Target, a heavy metal-binding domain-containing protein from Tessaracoccus: MTVPHPGPPAGPGPLPRPRPRPISPQPQRDIEPRRPSFVSYPVTVATTEFIPGREVVAVIGMVMGVATRPGDLAHNPEMAFIATAARQDAVGAMVLQAREAGADAVVGVRFDSGKLSEAVTELMAYGTAVRLRPL

Starting binder, a nanobody (VHH): QVQLVESGGGLVQAGGSLRLSCAASGIISSINNMGWYRQAPGKERELVAGIFVFSGNTYYADSVKGRFTISRDNAKNTVYLQMNSLKPEDTAVYYCAAFVFTSSAKFYWGQGTQVTVSS

The predicted pose of the binder on its target:
Amino acid sequence: MTVPHPGPPAGPGPLPRPRPRPISPQPQRDIEPRRPSFVSYPVTVATTEFIPGREVVAVIGMVMGVATRPGDLAHNPEMAFIATAARQDAVGAMVLQAREAGADAVVGVRFDSGKLSEAVTELMAYGTAVRLRPL
Amino acid sequence: QVQLVESGGGLVQAGGSLRLSCAASGIISSINNMGWYRQAPGKERELVAGIFVFSGNTYYADSVKGRFTISRDNAKNTVYLQMNSLKPEDTAVYYCAAFVFTSSAKFYWGQGTQVTVSS
């Protein structure tokens, strides 16, 4: 598994630089914006068409998952977290669909988004559910 | 179909607390997101808080962050909004919402519950 990396699994979540966790927390005004973190799923999910060390032996079909997020995030200091978390949840819903179909993995994962209303953005993850065998 | 029933609204003095509940029923296995919105007279409905059902991650409007907490009880299919340090500008009708994706994307809304914060 080389190229879709999300960065190395070292330190999932925390920043790499030596930043102490709140030096002087004051709950009413000092809530730090959360940062997106790596999420693992119950089946392998990849943007590539291949899984190293495994052979695709069947295509089950297309799978997709949807989540929503607020439509206007420009004034929210957690904008990056909310946008990322919504896409991670869409992938989660897609993975559950793939599991129910008996998939070992979802490959070729892509995203699409659209406006449901001024207040709501729809986010879709989709990919190809496959069966694998080891080699 | 999903039905949402809110409860817990009322009148409270500034600085006080309320806890809203939203019970979901019907075909709830397809719910992707749940959240709370509010609408004050003469204003558009705005996000208050939401929760992603798969991950459990929460999010908030900036105006309520640190004061409000959304949570979900999966066993009861109920979402809560704990509202602390209430201000008069929090006065609104609060609506529970659920986003469902099956053959089409749809939001379901509850009937709303009034929250009034007196100064």

The target site combines a helical face running from F81 to Q97, a strand from M64 to P70, and nearby strands and loops. Residues are numbered sequentially along each chain, not by an antibody scheme, and all mutations are in the binder. Every structure and binding outcome here is computed, and none is measured.

## Variant 1: N33T

In CDR1, N33 hydrogen-bonds to the backbone of target T68. Is N33T predicted to make this a weaker binder?

Prediction: Yes, far weaker, so the starting design remains the running best. No reliable pose emerges. Threonine is shorter and branched, and may not reach the strand as asparagine does.

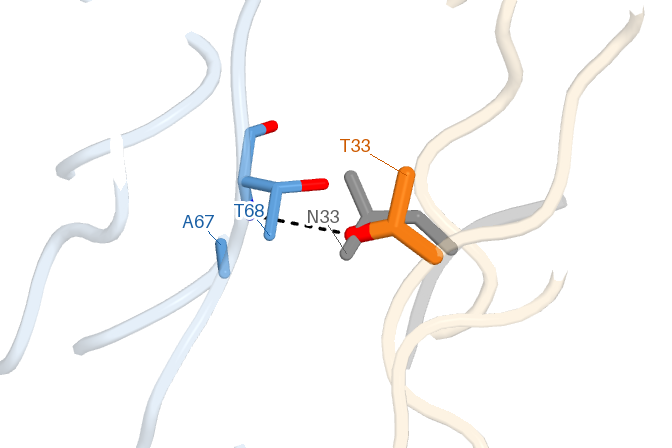
N33T beside target A67 and T68, with the old side chain gray, the new one orange and target residues blue. Only one of the repeated predictions is pictured each time, with dashes for its possible hydrogen bonds; only those that persist from model to model count as bonds in the text.

## Variant 2: F54V

In CDR2, F54 rests against target Y41, G92 and L96, and its backbone hydrogen-bonds to D89. Would F54V be expected to bind more weakly or more strongly?

Prediction: Probably neither, and it is not kept. Valine retains the backbone bond and touches target D89, G92, A93 and L96, suggesting that a small hydrophobic group suffices.

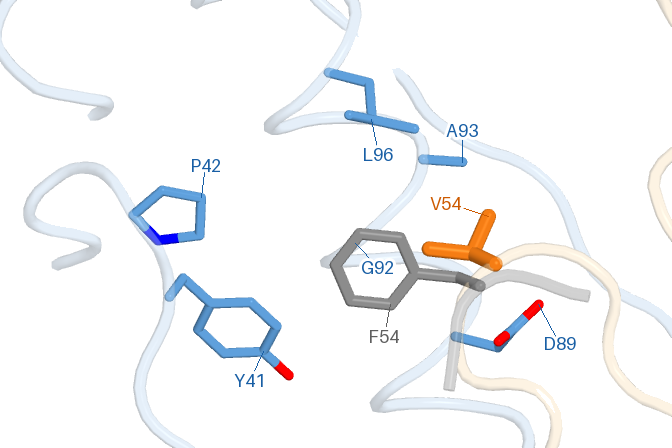
F54V with target Y41, D89, G92, A93 and L96.

## Variant 3: N32F

N32, in CDR1, hydrogen-bonds to the backbone of target V66. Is predicted binding enhanced by N32F?

Prediction: No, greatly diminished, and the mutation is dropped. The binder's placement becomes uncertain. A phenyl ring cannot replace the amide's hydrogen bond and may crowd the strand.

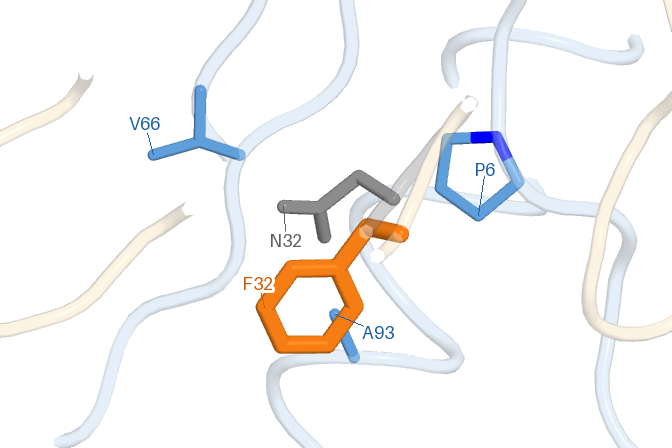
N32F with target P6, V66 and A93.

## Variant 4: F52Y and V53R

In CDR2, F52 lies against target A85, A86 and D89, while the backbone of V53 bonds to D89. Is the F52Y, V53R variant modelled as a poorer binder than the running best?

Prediction: No, a better one, and it becomes the running best. Y52 keeps the helix contacts and adds a hydrogen bond to the target T68 backbone; R53 still bonds through its backbone. The pose shifts, costing binder N33 its bond to T68 and binder S55 one to D89. Tyrosine bridging helix and strand could explain the gain, but neither mutation is tested alone.

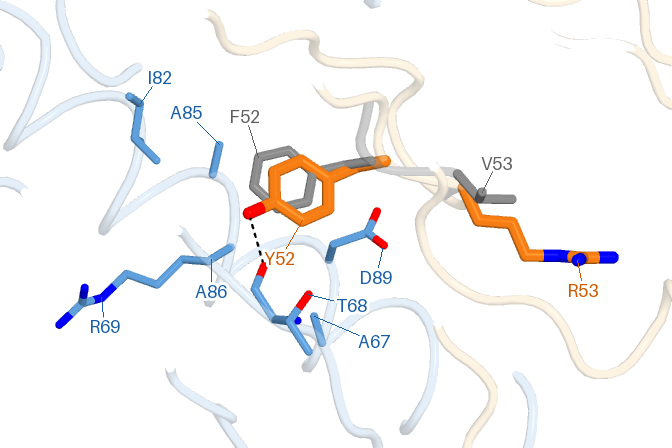
F52Y and V53R with target T68, A85, A86 and D89.

## Variant 5: S55T

The backbone of S55, in CDR2, hydrogen-bonds to target D89. Does S55T strengthen the binder's predicted hold?

Prediction: Yes, and it is carried forward. T55 keeps that bond and meets target V39, though binder F107 leaves T68 as the pose adjusts. The added methyl group plausibly supplies useful hydrophobic contact.

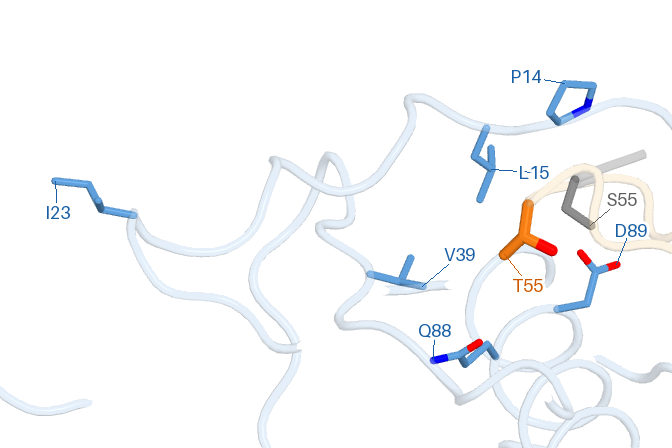
S55T with target L15, V39, Q88 and D89.

## Variant 6: N32M and F54M

N32 bonds to the target V66 backbone. F54 now touches target L15, D89, G92, A93 and L96, with backbone bonds to L15 and D89. Is the N32M, F54M variant expected to keep, gain or lose binding?

Prediction: Likely to lose binding, so it is set aside. In a shifted pose, M32 only grazes the target, and M54 gives up L15 and L96. Losing the amide may matter, as with N32F, but either mutation could contribute.

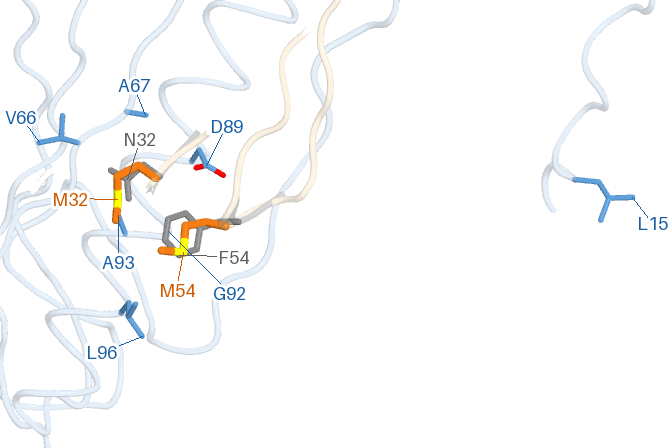
N32M and F54M with target L15, V66, D89 and L96.

## Variant 7: N33A and F54K

In the running best, N33 again bonds to target T68, at both backbone and side chain, while F54 spans L15 and the helix. Do N33A and F54K weaken predicted binding?

Prediction: Yes, severely, and neither is kept. No dependable pose is found. Alanine removes the amide and lysine brings charge to a largely nonpolar patch; their effects cannot be separated.

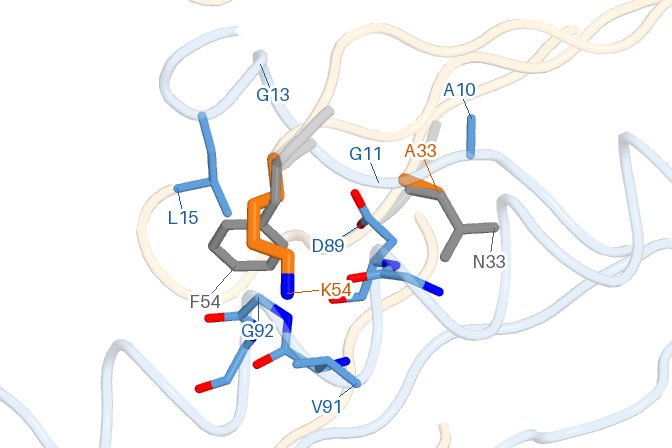
N33A and F54K, overlaid on the earlier design's pose, with target L15, D89, G92 and A93.

## Variant 8: Y52G

Y52 bonds to the target T68 backbone and leans on A85, A86 and D89. Would Y52G bind more weakly or more strongly in the model?

Prediction: Much more weakly, most likely, so tyrosine stays. The complex has no trustworthy pose. Glycine presumably leaves a gap between helix and strand and loosens CDR2.

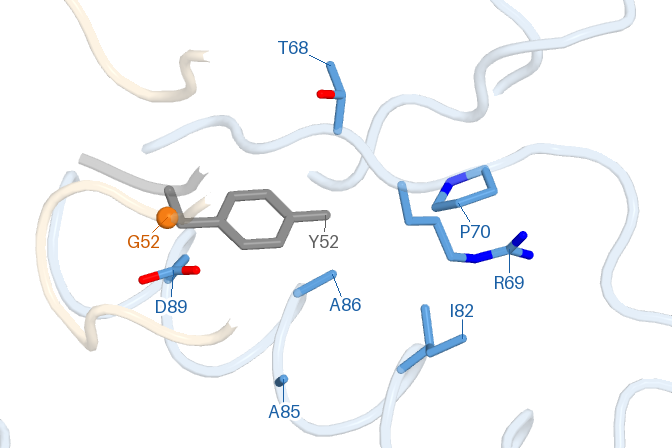
Y52G with target T68, A85, A86 and D89.

## Variant 9: F99I

In CDR3, F99 covers target V66, A67 and T68. Is computed binding enhanced by F99I?

Prediction: No, diminished, and it is discarded. The pose moves, and I99 touches only T68. Isoleucine is hydrophobic too, but branching next to the backbone may keep it from lying along the strand.

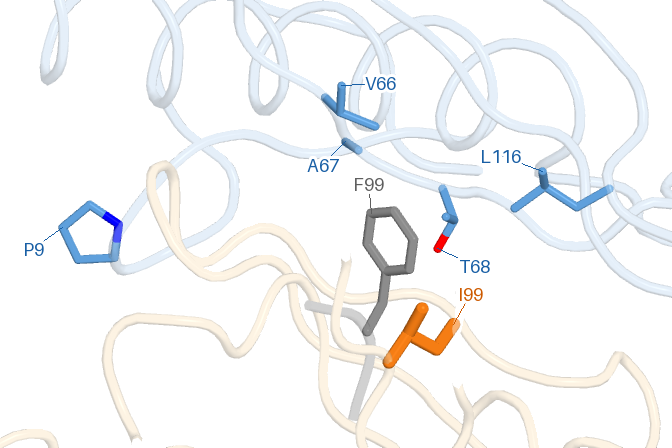
F99I with target V66, A67, T68 and L116.

## Variant 10: F99L and F101Q

F99 covers target V66 to T68, and its CDR3 neighbor F101 touches V66. Is the F99L, F101Q variant a poorer predicted binder?

Prediction: No, a better one, and the new running best. L99 preserves the strand coverage, while Q101 hydrogen-bonds to the backbone of target M64 and V66 and lies against G65 and V66. With a shift in pose, binder Y37 reaches target V120 and binder A105 reaches V66. An amide seems well suited to this exposed backbone, though the gain belongs to the pair.

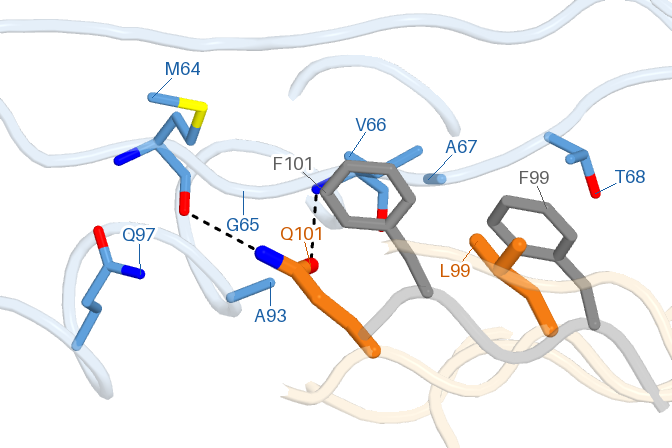
F99L and F101Q with target M64 through T68.

## Variant 11: F54R and Y59F

F54 sits on target D89, G92 and A93, with its backbone bond to D89. Y59, in CDR2, touches P70 and I82. Do F54R and Y59F strengthen predicted binding?

Prediction: No, it gets much weaker, and both are dropped. The binder docks differently: R54 forms a salt bridge with target D89 and bonds to Q88 and the A85 backbone, while F59 adds L73 and N76. These contacts apparently fail to compensate for the original arrangement.

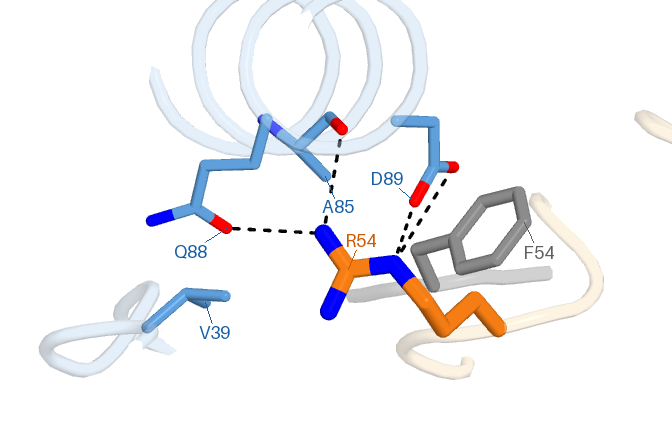
F54R with target V39, A85, Q88 and D89, the old binder overlaid on the new pose.

## Variant 12: Y59F

Y59 rests on target P70 and I82. Is Y59F alone expected to keep, gain or lose binding?

Prediction: Likely to lose it, so Y59 stays. F59 touches the same residues, although binder T55 slips off target V39. The contacts do not show why the hydroxyl matters. This loss is smaller than variant 11's, suggesting that F54R added harm there.

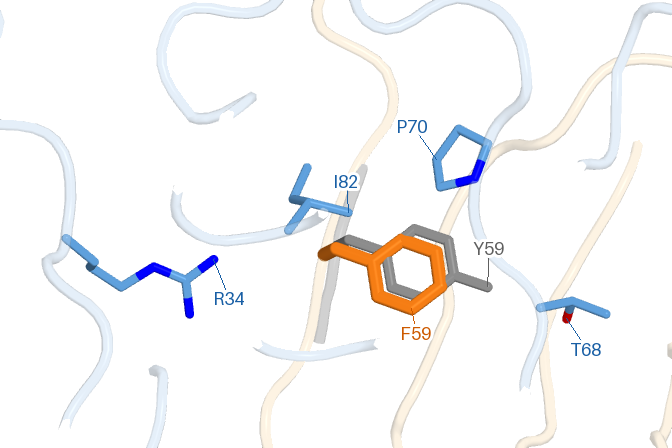
Y59F with target R34, T68, P70 and I82.

## Variant 13: L99K

L99 lies along target V66, A67 and T68. Does L99K make a weaker binder in the model?

Prediction: Yes, much weaker, and it is not kept. K99 gains a salt bridge with target E122 but leaves A67, while binder N57 loses A85 and binder A105 loses V66. The salt bridge probably cannot repay the cost of placing a charge on this mostly nonpolar surface.

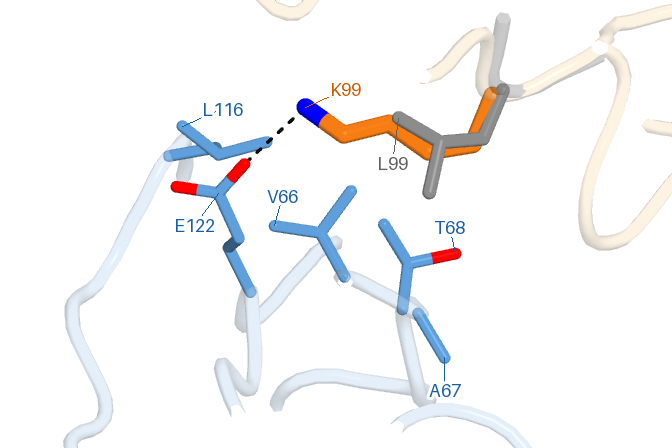
L99K with target V66, A67, T68 and E122.

## Variant 14: I28T

I28, in CDR1, has no persistent contact with the target. Would I28T be expected to bind more weakly or more strongly?

Prediction: More strongly, most likely, making this the running best. T28 also stays clear of the target, and binder T58 loses its bond to target R34. The contacts do not explain the gain; an effect on loop shape is one possibility.

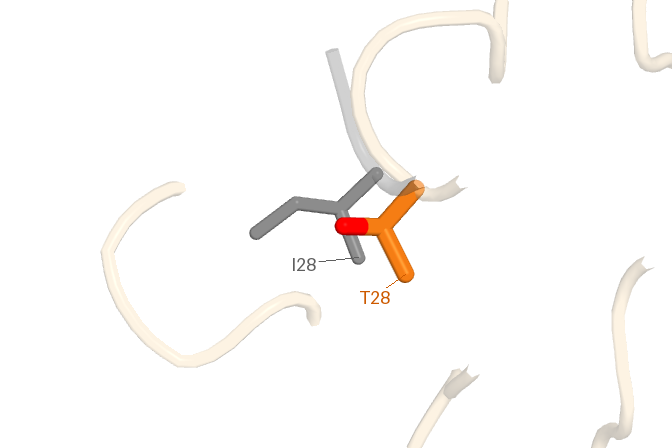
I28T, with no target residue close enough to be drawn.

## Variant 15: F54H and G56M

F54 touches target D89, G92, A93 and L96, while G56, also in CDR2, makes no lasting contact. Is predicted binding enhanced by F54H with G56M?

Prediction: No, sharply diminished, and the pair is dropped. H54 keeps the backbone bond to D89 but loses A93 and L96, and M56 finds no partner. Histidine may be too polar, or the loop may need glycine's flexibility, or both.

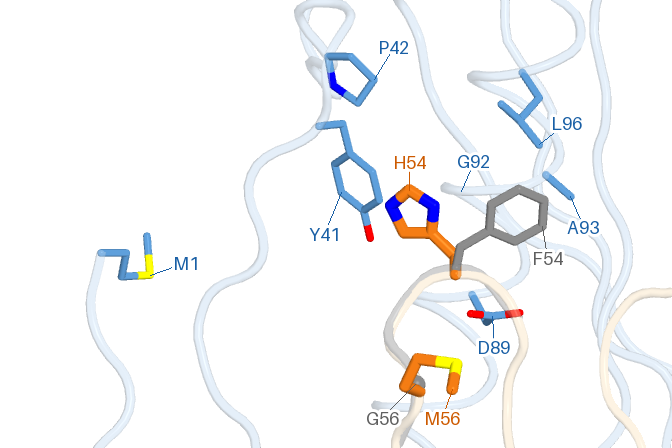
F54H and G56M with target D89, G92, A93 and L96.

## Variant 16: N57I and Q101T

N57, in CDR2, touches target F81 and A85, and Q101 bonds to the M64 and V66 backbone. Is the N57I, Q101T variant computed to be a poorer binder?

Prediction: Yes, far poorer, so the running best stands. I57 keeps the same partners, but T101 merely touches V66. The pose shifts, parting binder T55 from target V39 and binder A105 from V66. Threonine is probably too short for glutamine's bonds, though N57I may share responsibility.

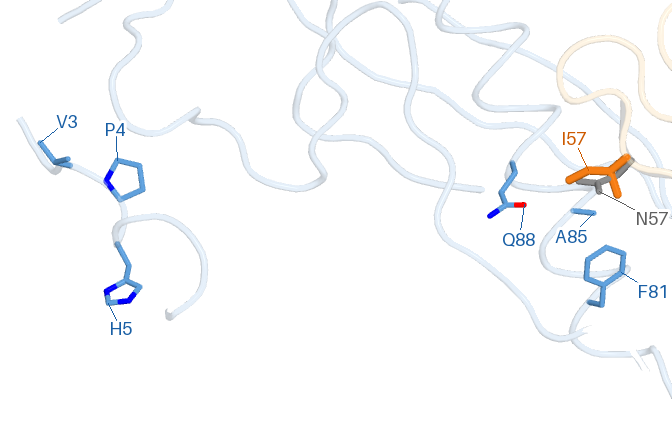
N57I with target F81, A85 and Q88.

## Variant 17: G56L

G56 has no stable contact with the target. Does G56L strengthen predicted binding?

Prediction: No, binding weakens, so glycine stays. L56 gains no contact, and binder Y37 loses target V120. Contacts explain little here, but this result and variant 15 both fit a loop that prefers glycine's backbone freedom.

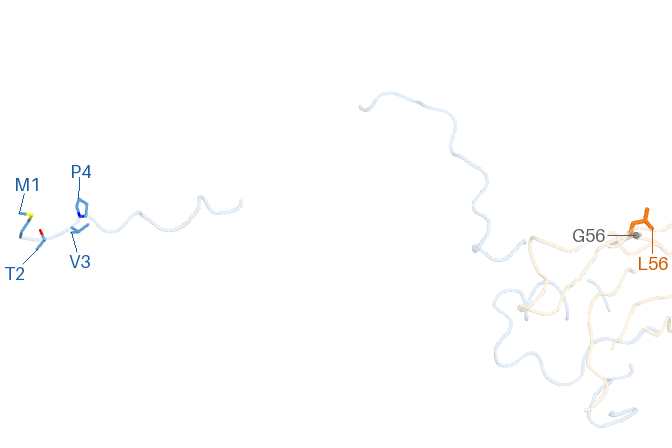
G56L with target residues M1 through P4.

## Variant 18: R53M and Q101R

The R53 backbone bonds to target D89, and Q101 bonds to the M64 and V66 backbone. Is the R53M, Q101R variant expected to keep, gain or lose binding?

Prediction: Likely to lose a great deal, and it is not kept. In a different pose, M53 scarcely meets D89, while R101 forms a salt bridge with it, keeping the V66 bond but losing M64. Arginine may draw the binder out of position, but neither mutation is isolated.

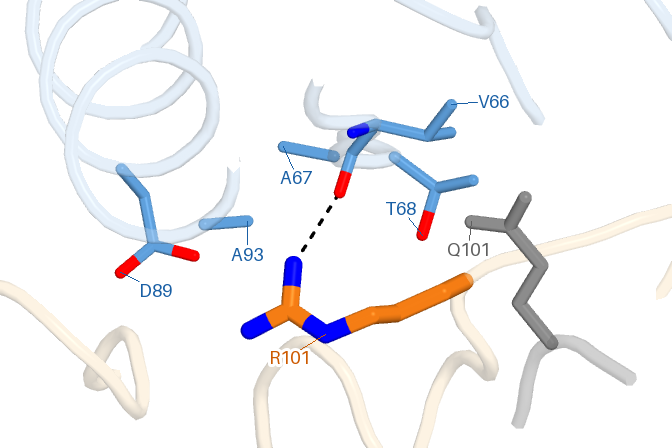
Q101R with target V66, T68, D89 and A93, the old binder overlaid on the new pose.

## What this target wants

The best design overall is variant 14, carrying I28T, F52Y, V53R, S55T, F99L and F101Q. It is predicted to bind far better than the start, with a confidently modelled interface.

Final sequence: QVQLVESGGGLVQAGGSLRLSCAASGITSSINNMGWYRQAPGKERELVAGIYRFTGNTYYADSVKGRFTISRDNAKNTVYLQMNSLKPEDTAVYYCAALVQTSSAKFYWGQGTQVTVSS

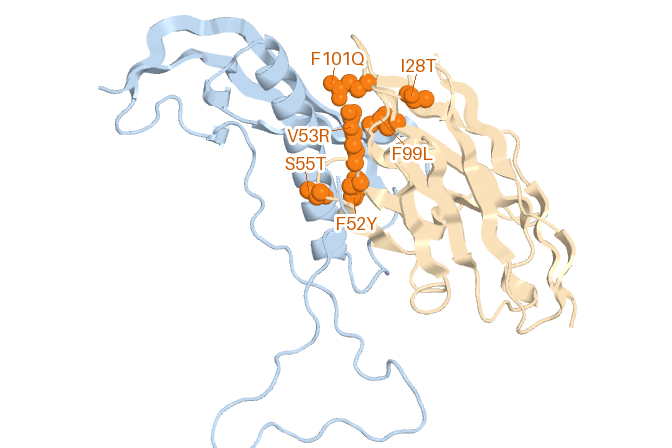
The final complex, with the target pale blue, the binder pale orange and side chains that differ from the start as orange spheres.

Along the target's M64 to T68 strand, the predictions favor neutral amides that hydrogen-bond to the backbone: binder N32, N33 and Q101. They favor a hydrophobic side chain that covers the strand at binder position 99, such as leucine, introduced together with Q101.

On the helix, they favor binder Y52 bridging to the strand, and the backbone of binder residues 53 to 55 gripping target D89. Position 54 suits a hydrophobic group, with valine comparable to phenylalanine in the starting design. T55 reaching target V39, G56 and Y59 against target P70 and I82 are also preferred, as is T28, for reasons the contacts leave open.

The predictions disfavor replacing the amides, removing the ring at 52, isoleucine at 99 and bulk at 56. They also discourage chasing salt bridges: every variant with a new positive charge at binder position 54, 99 or 101 is predicted to bind far worse, although only L99K is tested alone.